Antibody mutations against a phosphopantetheine-binding protein

The target, a phosphopantetheine-binding protein from Actinomycetes (possibly one domain of it): MTNGAVQGVSAIPGERELRLLLAAPLELAEPAELDADANLVLLGLSSLEIMRMVGRWNKAGIPADFEALIEVPTLRAWVTYFAGLETSR

The starting antibody Fv: VH: QVQLVQSGAEVKKPGSSVKVSCKASGGTLSNYYVSWVRQAPGQGLEYLGYILFELSIPNYNEKFKGRVTITADKSTSTAYMELSSLRSEDTAVYYCARPLPPSEGGGPGQYVWGQGTMVTVSS VL: DVVMTQSPLSLPVTLGQPASISCRSSQSLLDSYGPLFLNWFQQRPGQSPRRLIYKGSNRVSGVPDRFSGSGSGTDFTLKISRVEAEDVGVYYCMQNLDSPSTFGQGTKLEIK

Folding the sequences together gives this model.
């Protein structure tokens, strides 16, 4: 769903949306080239920014969990994590 | 070469609004975030926020939340920043910027900046 | 917000001499999981700002090696080993640990 406004809840992010959302905090000039298995924290994603991202998701009705995201901080793991949220709801 | 071309200088009265445009030429904004920064005369730089252009998802400096609106027009490759309830301390040069990737001659930490838009708020 | 405090605010320097600018953050910019989040910008008269240093000490491509950044935690320094006429301008530190990024108030470098 490209528009989550029907329920007032944003759509759960897929890989493309996650790449774009990571662009600013990581200062990615080419988000499409981000290695899906690279450690996002080692690339420069601060724990504070992850908490801020989680906060924004929760405010939008997406029940993201900081501990789950920081445990394996890679794009691949996050895509799988969010896909699991969609199917469990 | 990509350039970010901003709208012209504006003189505004307190309590009014200003909307500054930032148009990409020789390139695109799609796949980039566009940041907005201002600089009051004789003062430092201050981030207002940014927008994930393709998704039209803004992020605001909390100091300006409620007064700043950042939007994207994909059809014209133009980002906008609107600041409402203007006060004299909002007098500043307003800049937009986006990443400059290696494919455009840039690299890590490099940005292309607009030329700046002077906004003067006076009674 | 993370407050960035620079000193000095005005820095007159003789051509060819070194210059040093200090920056202090109100919070540590070292995340236990990630890299240093300190940046330096230069704004020449009449120009848009440009980044010189990212991640504390990494020079942006094309920045002369007379510019170096150092420091850790809350205390950071930008050094210019030999000031040239083209170095006139205002220098800002900036943190990008927490969004939105915040800048120091600036240091105006002038040739005396």

The target's site offers a nonpolar helical surface at Leu20, Leu21, Ala23 and Ala24, an acidic loop with Glu27 and Glu30, a stretch from Val41 to Ser46, and the basic Arg16, Arg52 and Arg56. Antibody residues are marked HC (heavy chain) or LC (light chain) and numbered sequentially along each chain; unmarked residues are the target's.

Every structure and binding outcome here comes from computation, not experiment. Each trial is compared with the parent, the best design so far.

1. If LC S99G were the only difference from the parent, would binding remain the same? Prediction: No, it would decrease. LC Ser99 rests against Arg52 and hydrogen-bonds to it through the backbone. The variant has no reliable pose, but glycine plausibly sacrifices that packing and loosens the loop.

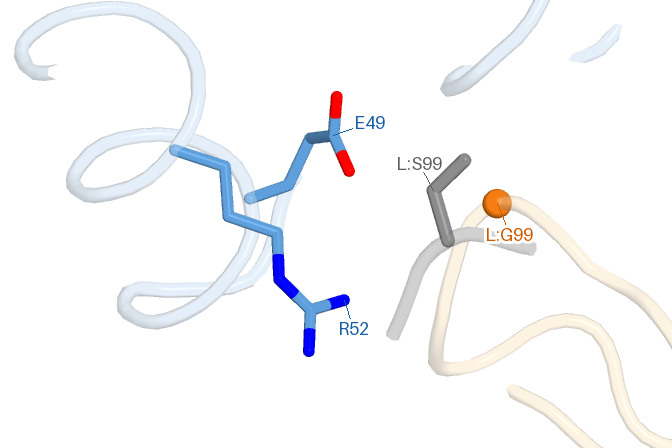
LC S99G beside Glu49 and Arg52, with the old side chain gray, the new orange and target residues blue. Only one of the repeated predictions is pictured each time, with dashes for its possible hydrogen bonds; only those that persist from model to model count as bonds in the text.

2. Does the HC L52V variant retain less affinity than the parent? Prediction: No, it holds much more. HC Leu52 contacts Leu20 and Leu21. The shorter valine keeps Leu20, while HC Leu55 picks up Leu21, suggesting that a smaller side chain lets CDR-H2 settle better against the helix. This variant becomes the parent.

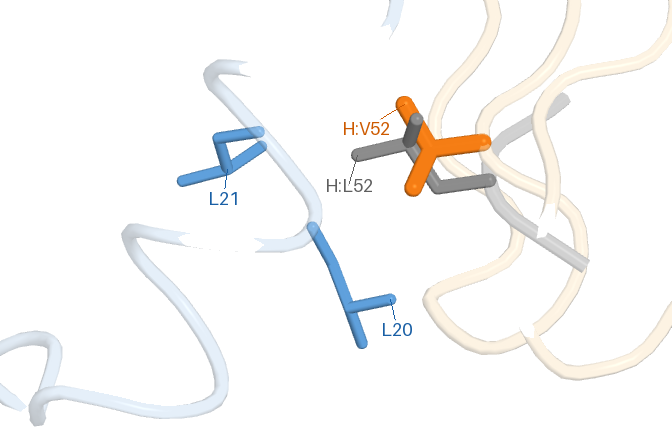
HC L52V beside Leu20 and Leu21.

3. Would you expect HC Y50M with LC K55H to help the antibody engage the target? Prediction: No, they should hinder engagement. HC Tyr50 lies against Ala24, which methionine only grazes. LC Lys55 hydrogen-bonds to the backbone of Leu42 and Leu43, whereas the shorter histidine merely brushes Leu43 and Gly44. Either loss could be responsible.

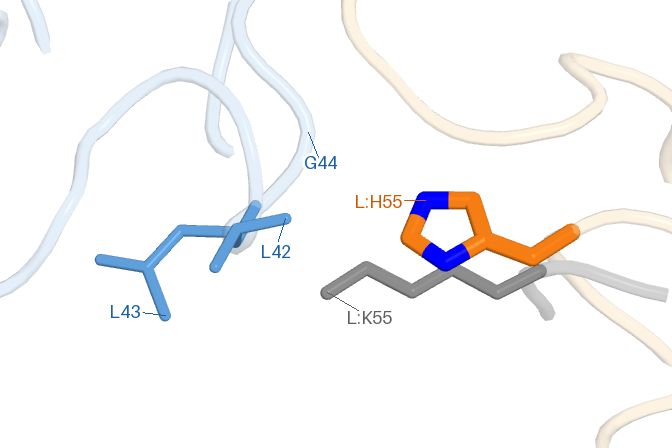
LC K55H with Leu42, Leu43 and Gly44.

4. Up, down, or flat: binding after HC Y32W, V52Y and P102N? Prediction: Sharply down. In the parent, HC Tyr32 skims Ala29, HC Val52 meets Leu20 and HC Pro102 meets Glu30. The variant cannot be placed with confidence. Tyrosine may crowd the helix, and losing proline may relax CDR-H3, but these effects are not separated.

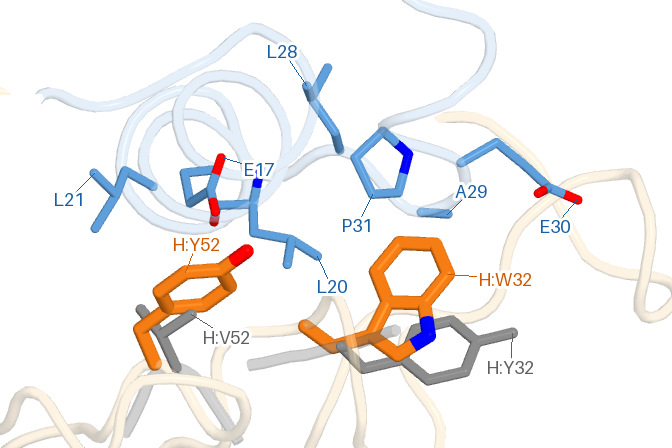
HC V52Y and Y32W, laid onto the parent's pose, near Leu20, Leu21 and Ala29.

5. If HC V52L, LC D31P and LC K55T were the only differences, would binding remain the same? Prediction: No, it would decrease greatly. No dependable pose emerges. The less favored leucine returns beside Leu20. Proline cannot reproduce the hydrogen bonds from LC Asp31 to Ser47, and threonine is probably too short to reach the Leu42 and Leu43 backbone as LC Lys55 does.

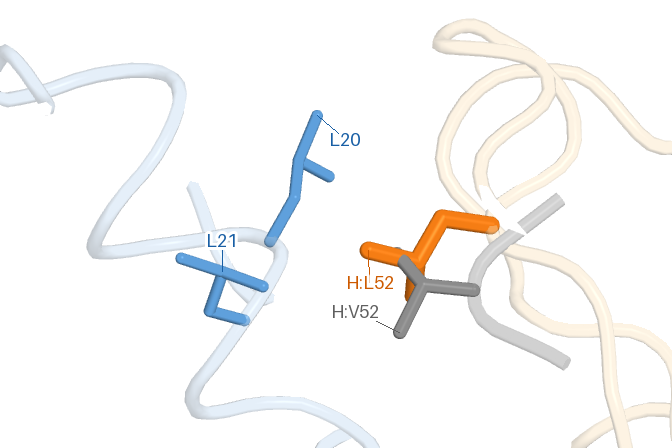
HC V52L next to Leu20 and Leu21.

6. Does the HC Y50D variant retain less affinity than the parent? Prediction: Yes, far less. HC Tyr50 covers the small, nonpolar Ala24. Although the variant's placement is uncertain, aspartate likely removes that cover and puts a charge where shedding water is costly.

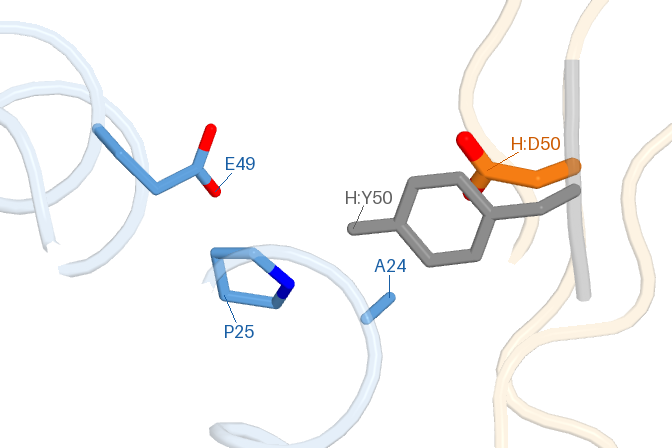
HC Y50D, overlaid on the parent's pose, with Ala24, Pro25 and Glu49.

7. Would you expect HC L55Y, HC Y111R and LC Y33L to help engagement? Prediction: No, they should hinder it severely. In the parent, HC Leu55 spans Glu17, Leu20 and Leu21, HC Tyr111 hydrogen-bonds to Glu27, and LC Tyr33 touches Ser47 and Ile70. Arginine could in principle pair with Glu27, but three contact regions change together, and there is no trustworthy pose to show which suffers.

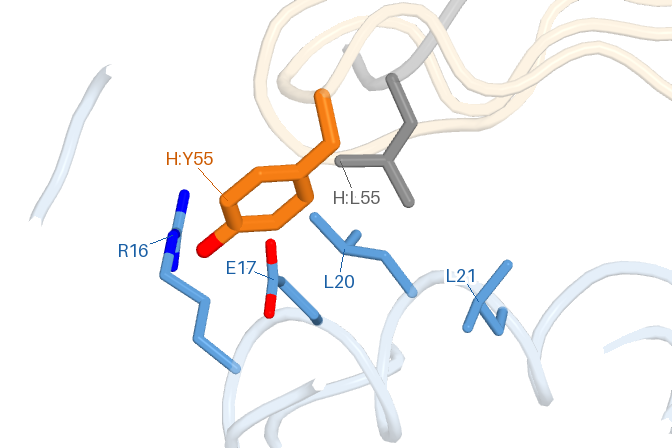
HC L55Y among Arg16, Glu17, Leu20 and Leu21.

8. Up, down, or flat: binding after HC Y33V and LC P35W? Prediction: Far down. HC Tyr33 lies across Ala23, Ala24 and Glu27, while LC Pro35 sits against Val41. The new contacts are unresolved. Valine may be too small to replace the aromatic ring, and tryptophan too large for the space by Val41.

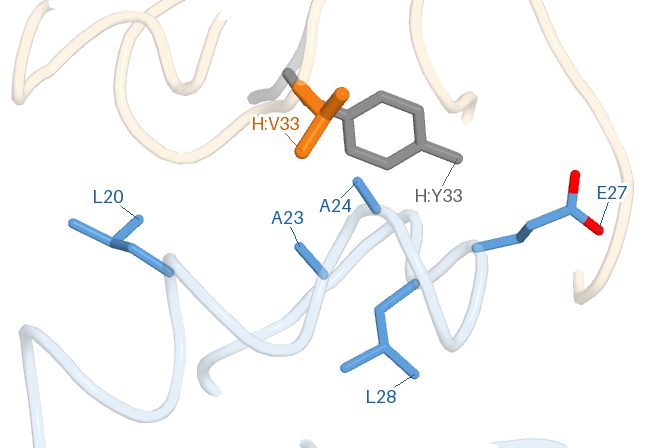
HC Y33V, set onto the parent's pose, near Ala23, Ala24 and Glu27.

9. With only HC V52R, LC P35W and LC S99Y added, would binding remain the same? Prediction: No, it would fall steeply. The parent's three compact residues contact Leu20, Val41 and Arg52, respectively. Every replacement is larger, and arginine also brings charge to a nonpolar patch. Crowding is a reasonable guess, though no reliable pose supports it.

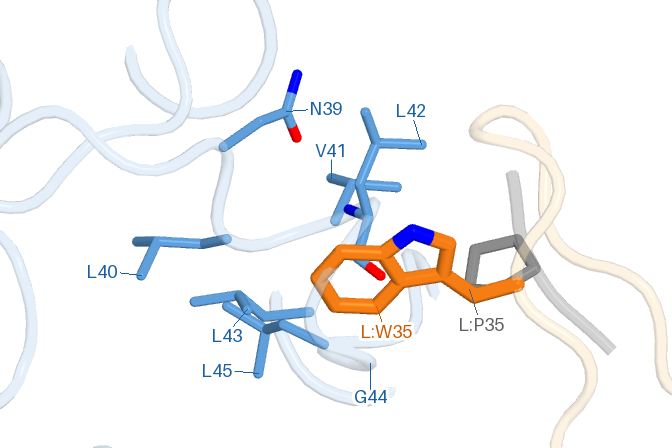
LC P35W, laid onto the parent's pose, beside the stretch from Asn39 to Leu45.

10. Does the variant with HC N31F, HC Y33M and LC F37N retain less affinity? Prediction: Yes, much less. HC Asn31 only grazes Arg16, Leu20 and Pro31. The other mutations remove rings that sit on the target: HC Tyr33 over Ala23, Ala24 and Glu27, and LC Phe37 over Gly44 and Ser46. Losing those flat surfaces may explain the drop, but the variant's arrangement is uncertain.

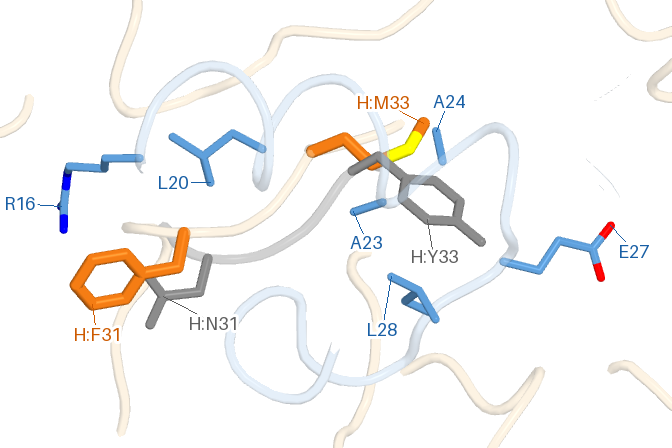
HC Y33M and N31F with Arg16, Leu20, Ala23, Ala24 and Glu27.

11. Would you expect HC L55W with LC D98Y to help engagement? Prediction: No, they should hinder it greatly. HC Leu55 fits against Glu17, Leu20 and Leu21, and LC Asp98 touches Leu48 while forming a salt bridge with Arg52. Neutral tyrosine cannot keep that bridge, and tryptophan may overfill the helix contact. The variant has no well-defined pose to distinguish the two.

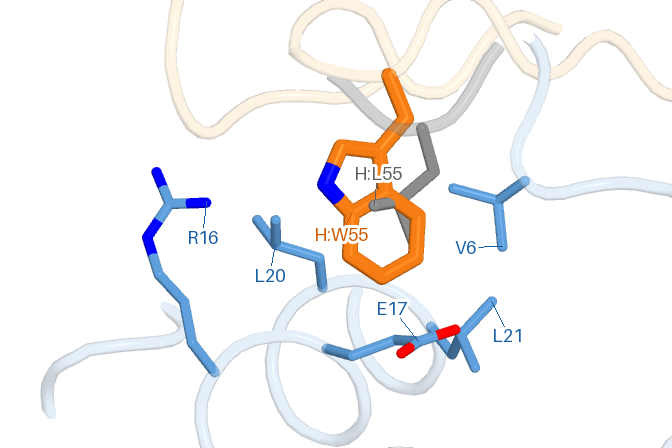
HC L55W near Glu17, Leu20 and Leu21.

12. Up, down, or flat: binding after HC G109R and LC P35N? Prediction: Up. HC Gly109 makes no lasting contact, whereas arginine reaches Glu27 and forms a salt bridge. LC Asn35 trades proline's packing against Val41 for a hydrogen bond to its backbone. Nearby, LC Tyr33 gains Leu42 and leaves Ser47, and LC Asp31 loses its hydrogen bonds to Ser47. The gains apparently outweigh the losses, though neither mutation is tested alone. Both carry forward into the new parent.

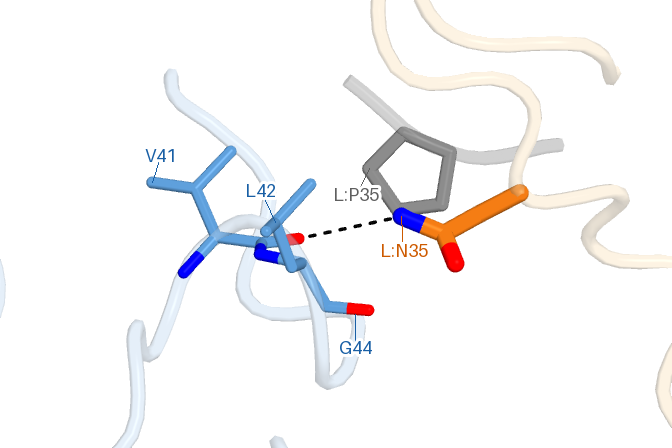
LC P35N beside Val41, Leu42 and Gly44.

13. If HC Y50F, HC N59D and LC F37G were the only differences, would binding remain the same? Prediction: No, it would decrease. HC Phe50 keeps the Ala24 contact, and HC Asp59 forms salt bridges with Arg52 and Arg56, where asparagine only brushes Arg56. However, glycine gives up the contact between LC Phe37 and Gly44. That missing ring is a likely cost, and the new bridges do not rescue the combination.

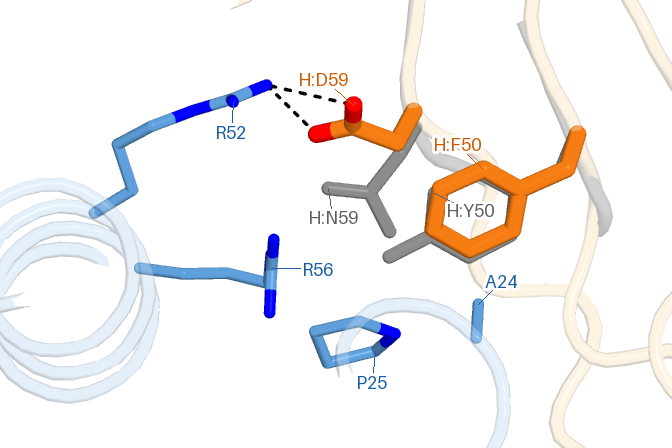
HC Y50F and N59D with Ala24, Pro25, Arg52 and Arg56.

14. Does the variant with HC Y33L, LC N35I and LC S99D retain less affinity? Prediction: Yes, far less. Leucine replaces the HC Tyr33 ring over Ala23 and Ala24, and isoleucine lacks the amide with which LC Asn35 can bond to the Val41 backbone. Aspartate might suit Arg52, which LC Ser99 touches, but no dependable pose shows such a pairing.

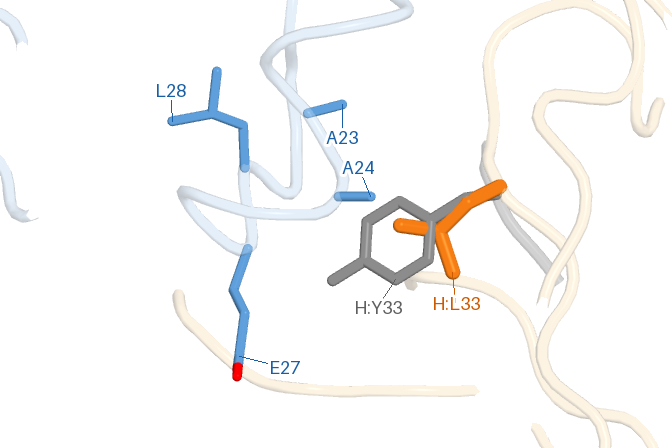
HC Y33L near Ala23, Ala24, Glu27 and Leu28.

15. Would you expect HC N59Y to help engagement? Prediction: No, engagement seems about the same. Tyrosine leans on Arg56, which asparagine hardly reaches, but HC Ile57 loses contact with Leu21. The gain and loss may cancel, and the parent stays.

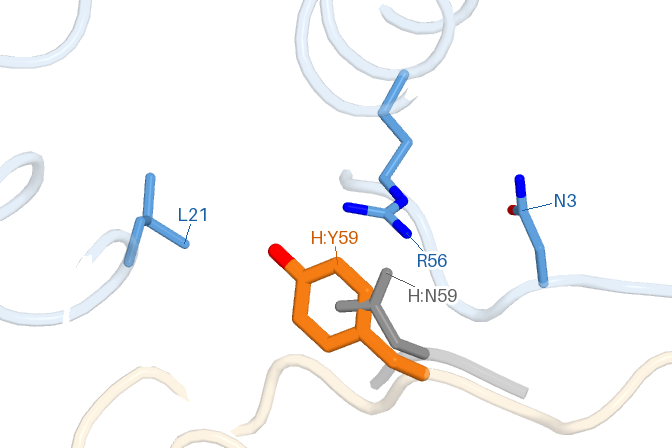
HC N59Y with Asn3, Leu21 and Arg56.

16. Up, down, or flat: binding after HC Y32T and Y33F? Prediction: Steeply down. HC Tyr32 only skims Ala29, while HC Tyr33 covers Ala23 and Ala24. Phenylalanine keeps the ring and loses just the hydroxyl. With the variant's pose unresolved, these contacts do not explain so large a fall.

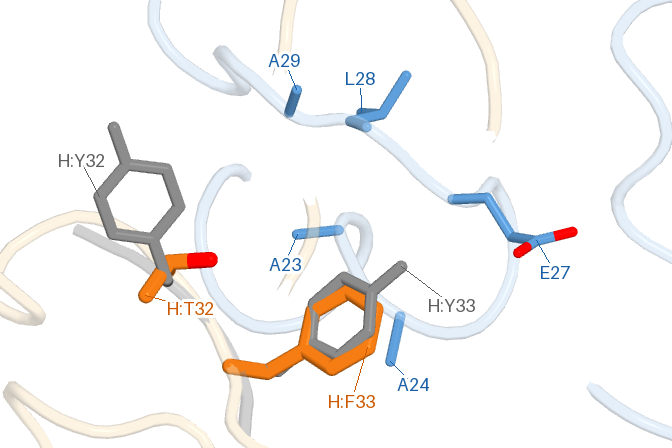
HC Y33F and Y32T, overlaid on the parent's pose, near Ala23, Ala24 and Ala29.

17. If HC N31D, HC Y32T and LC S101R were the only differences, would binding remain the same? Prediction: No, it would increase. LC Ser101 has no stable contact, but arginine forms a salt bridge with Glu27 and hydrogen-bonds to the Ala24 backbone. LC Ser99 also gains a hydrogen bond to Glu49. HC Asp31, like asparagine, only grazes Arg16, Leu20 and Pro31, and HC Thr32 drops the faint Ala29 contact. The arginine is the likeliest contributor, though it is not isolated. HC Y32T is tolerated here, which casts suspicion on HC Y33F in trial 16. All three mutations are kept.

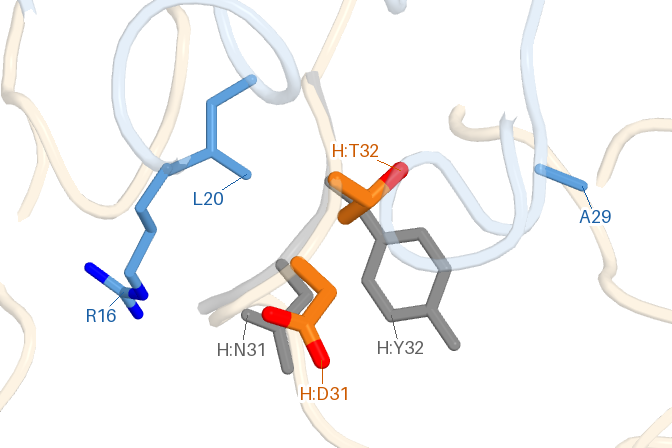
HC N31D and Y32T with Arg16, Leu20 and Ala29.

The best design overall comes from trial 17 and is predicted to bind far better than the start: VH: QVQLVQSGAEVKKPGSSVKVSCKASGGTLSDTYVSWVRQAPGQGLEYLGYIVFELSIPNYNEKFKGRVTITADKSTSTAYMELSSLRSEDTAVYYCARPLPPSEGGGPRQYVWGQGTMVTVSS VL: DVVMTQSPLSLPVTLGQPASISCRSSQSLLDSYGNLFLNWFQQRPGQSPRRLIYKGSNRVSGVPDRFSGSGSGTDFTLKISRVEAEDVGVYYCMQNLDSPRTFGQGTKLEIK

It carries HC N31D, Y32T, L52V and G109R with LC P35N and S101R, and its interface is modelled with confidence.

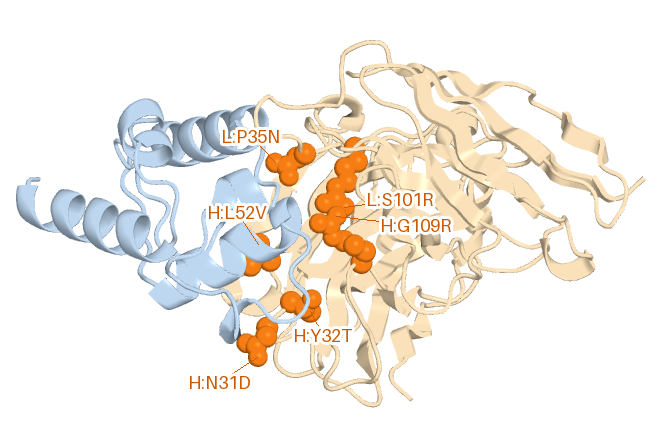
The final complex, with the target pale blue, the antibody pale orange and side chains that differ from the start as orange spheres.

Against the target's nonpolar helix, the predictions favor aromatic rings over the alanines and modest aliphatic side chains against the leucines. HC Tyr33 covers Ala23 and Ala24, with HC Tyr50 also on Ala24, while HC Val52, Leu55 and Ile57 share Leu20 and Leu21. Valine outranks leucine at HC 52 in a direct comparison, and every variant replacing HC Tyr33 fares far worse, although always alongside other mutations.

Around Glu27, they favor positive charges and hydrogen-bond donors: HC Arg109, HC Tyr111, LC Arg51, LC Asn96 and LC Arg101. Acidic HC Glu54 and LC Asp98 pair with Arg16 and Arg52, respectively, and LC Ser99 supports the Arg52 contact. The stretch from Val41 to Ser46 suits donors that reach its backbone, LC Asn35 and LC Lys55, together with the ring of LC Phe37.

The predictions argue against aspartate at HC 50 and glycine at LC 99, each tested alone. Less directly, they discourage bulky residues at HC 52, HC 55 and LC 35, and giving up an existing aromatic contact while adding salt bridges elsewhere.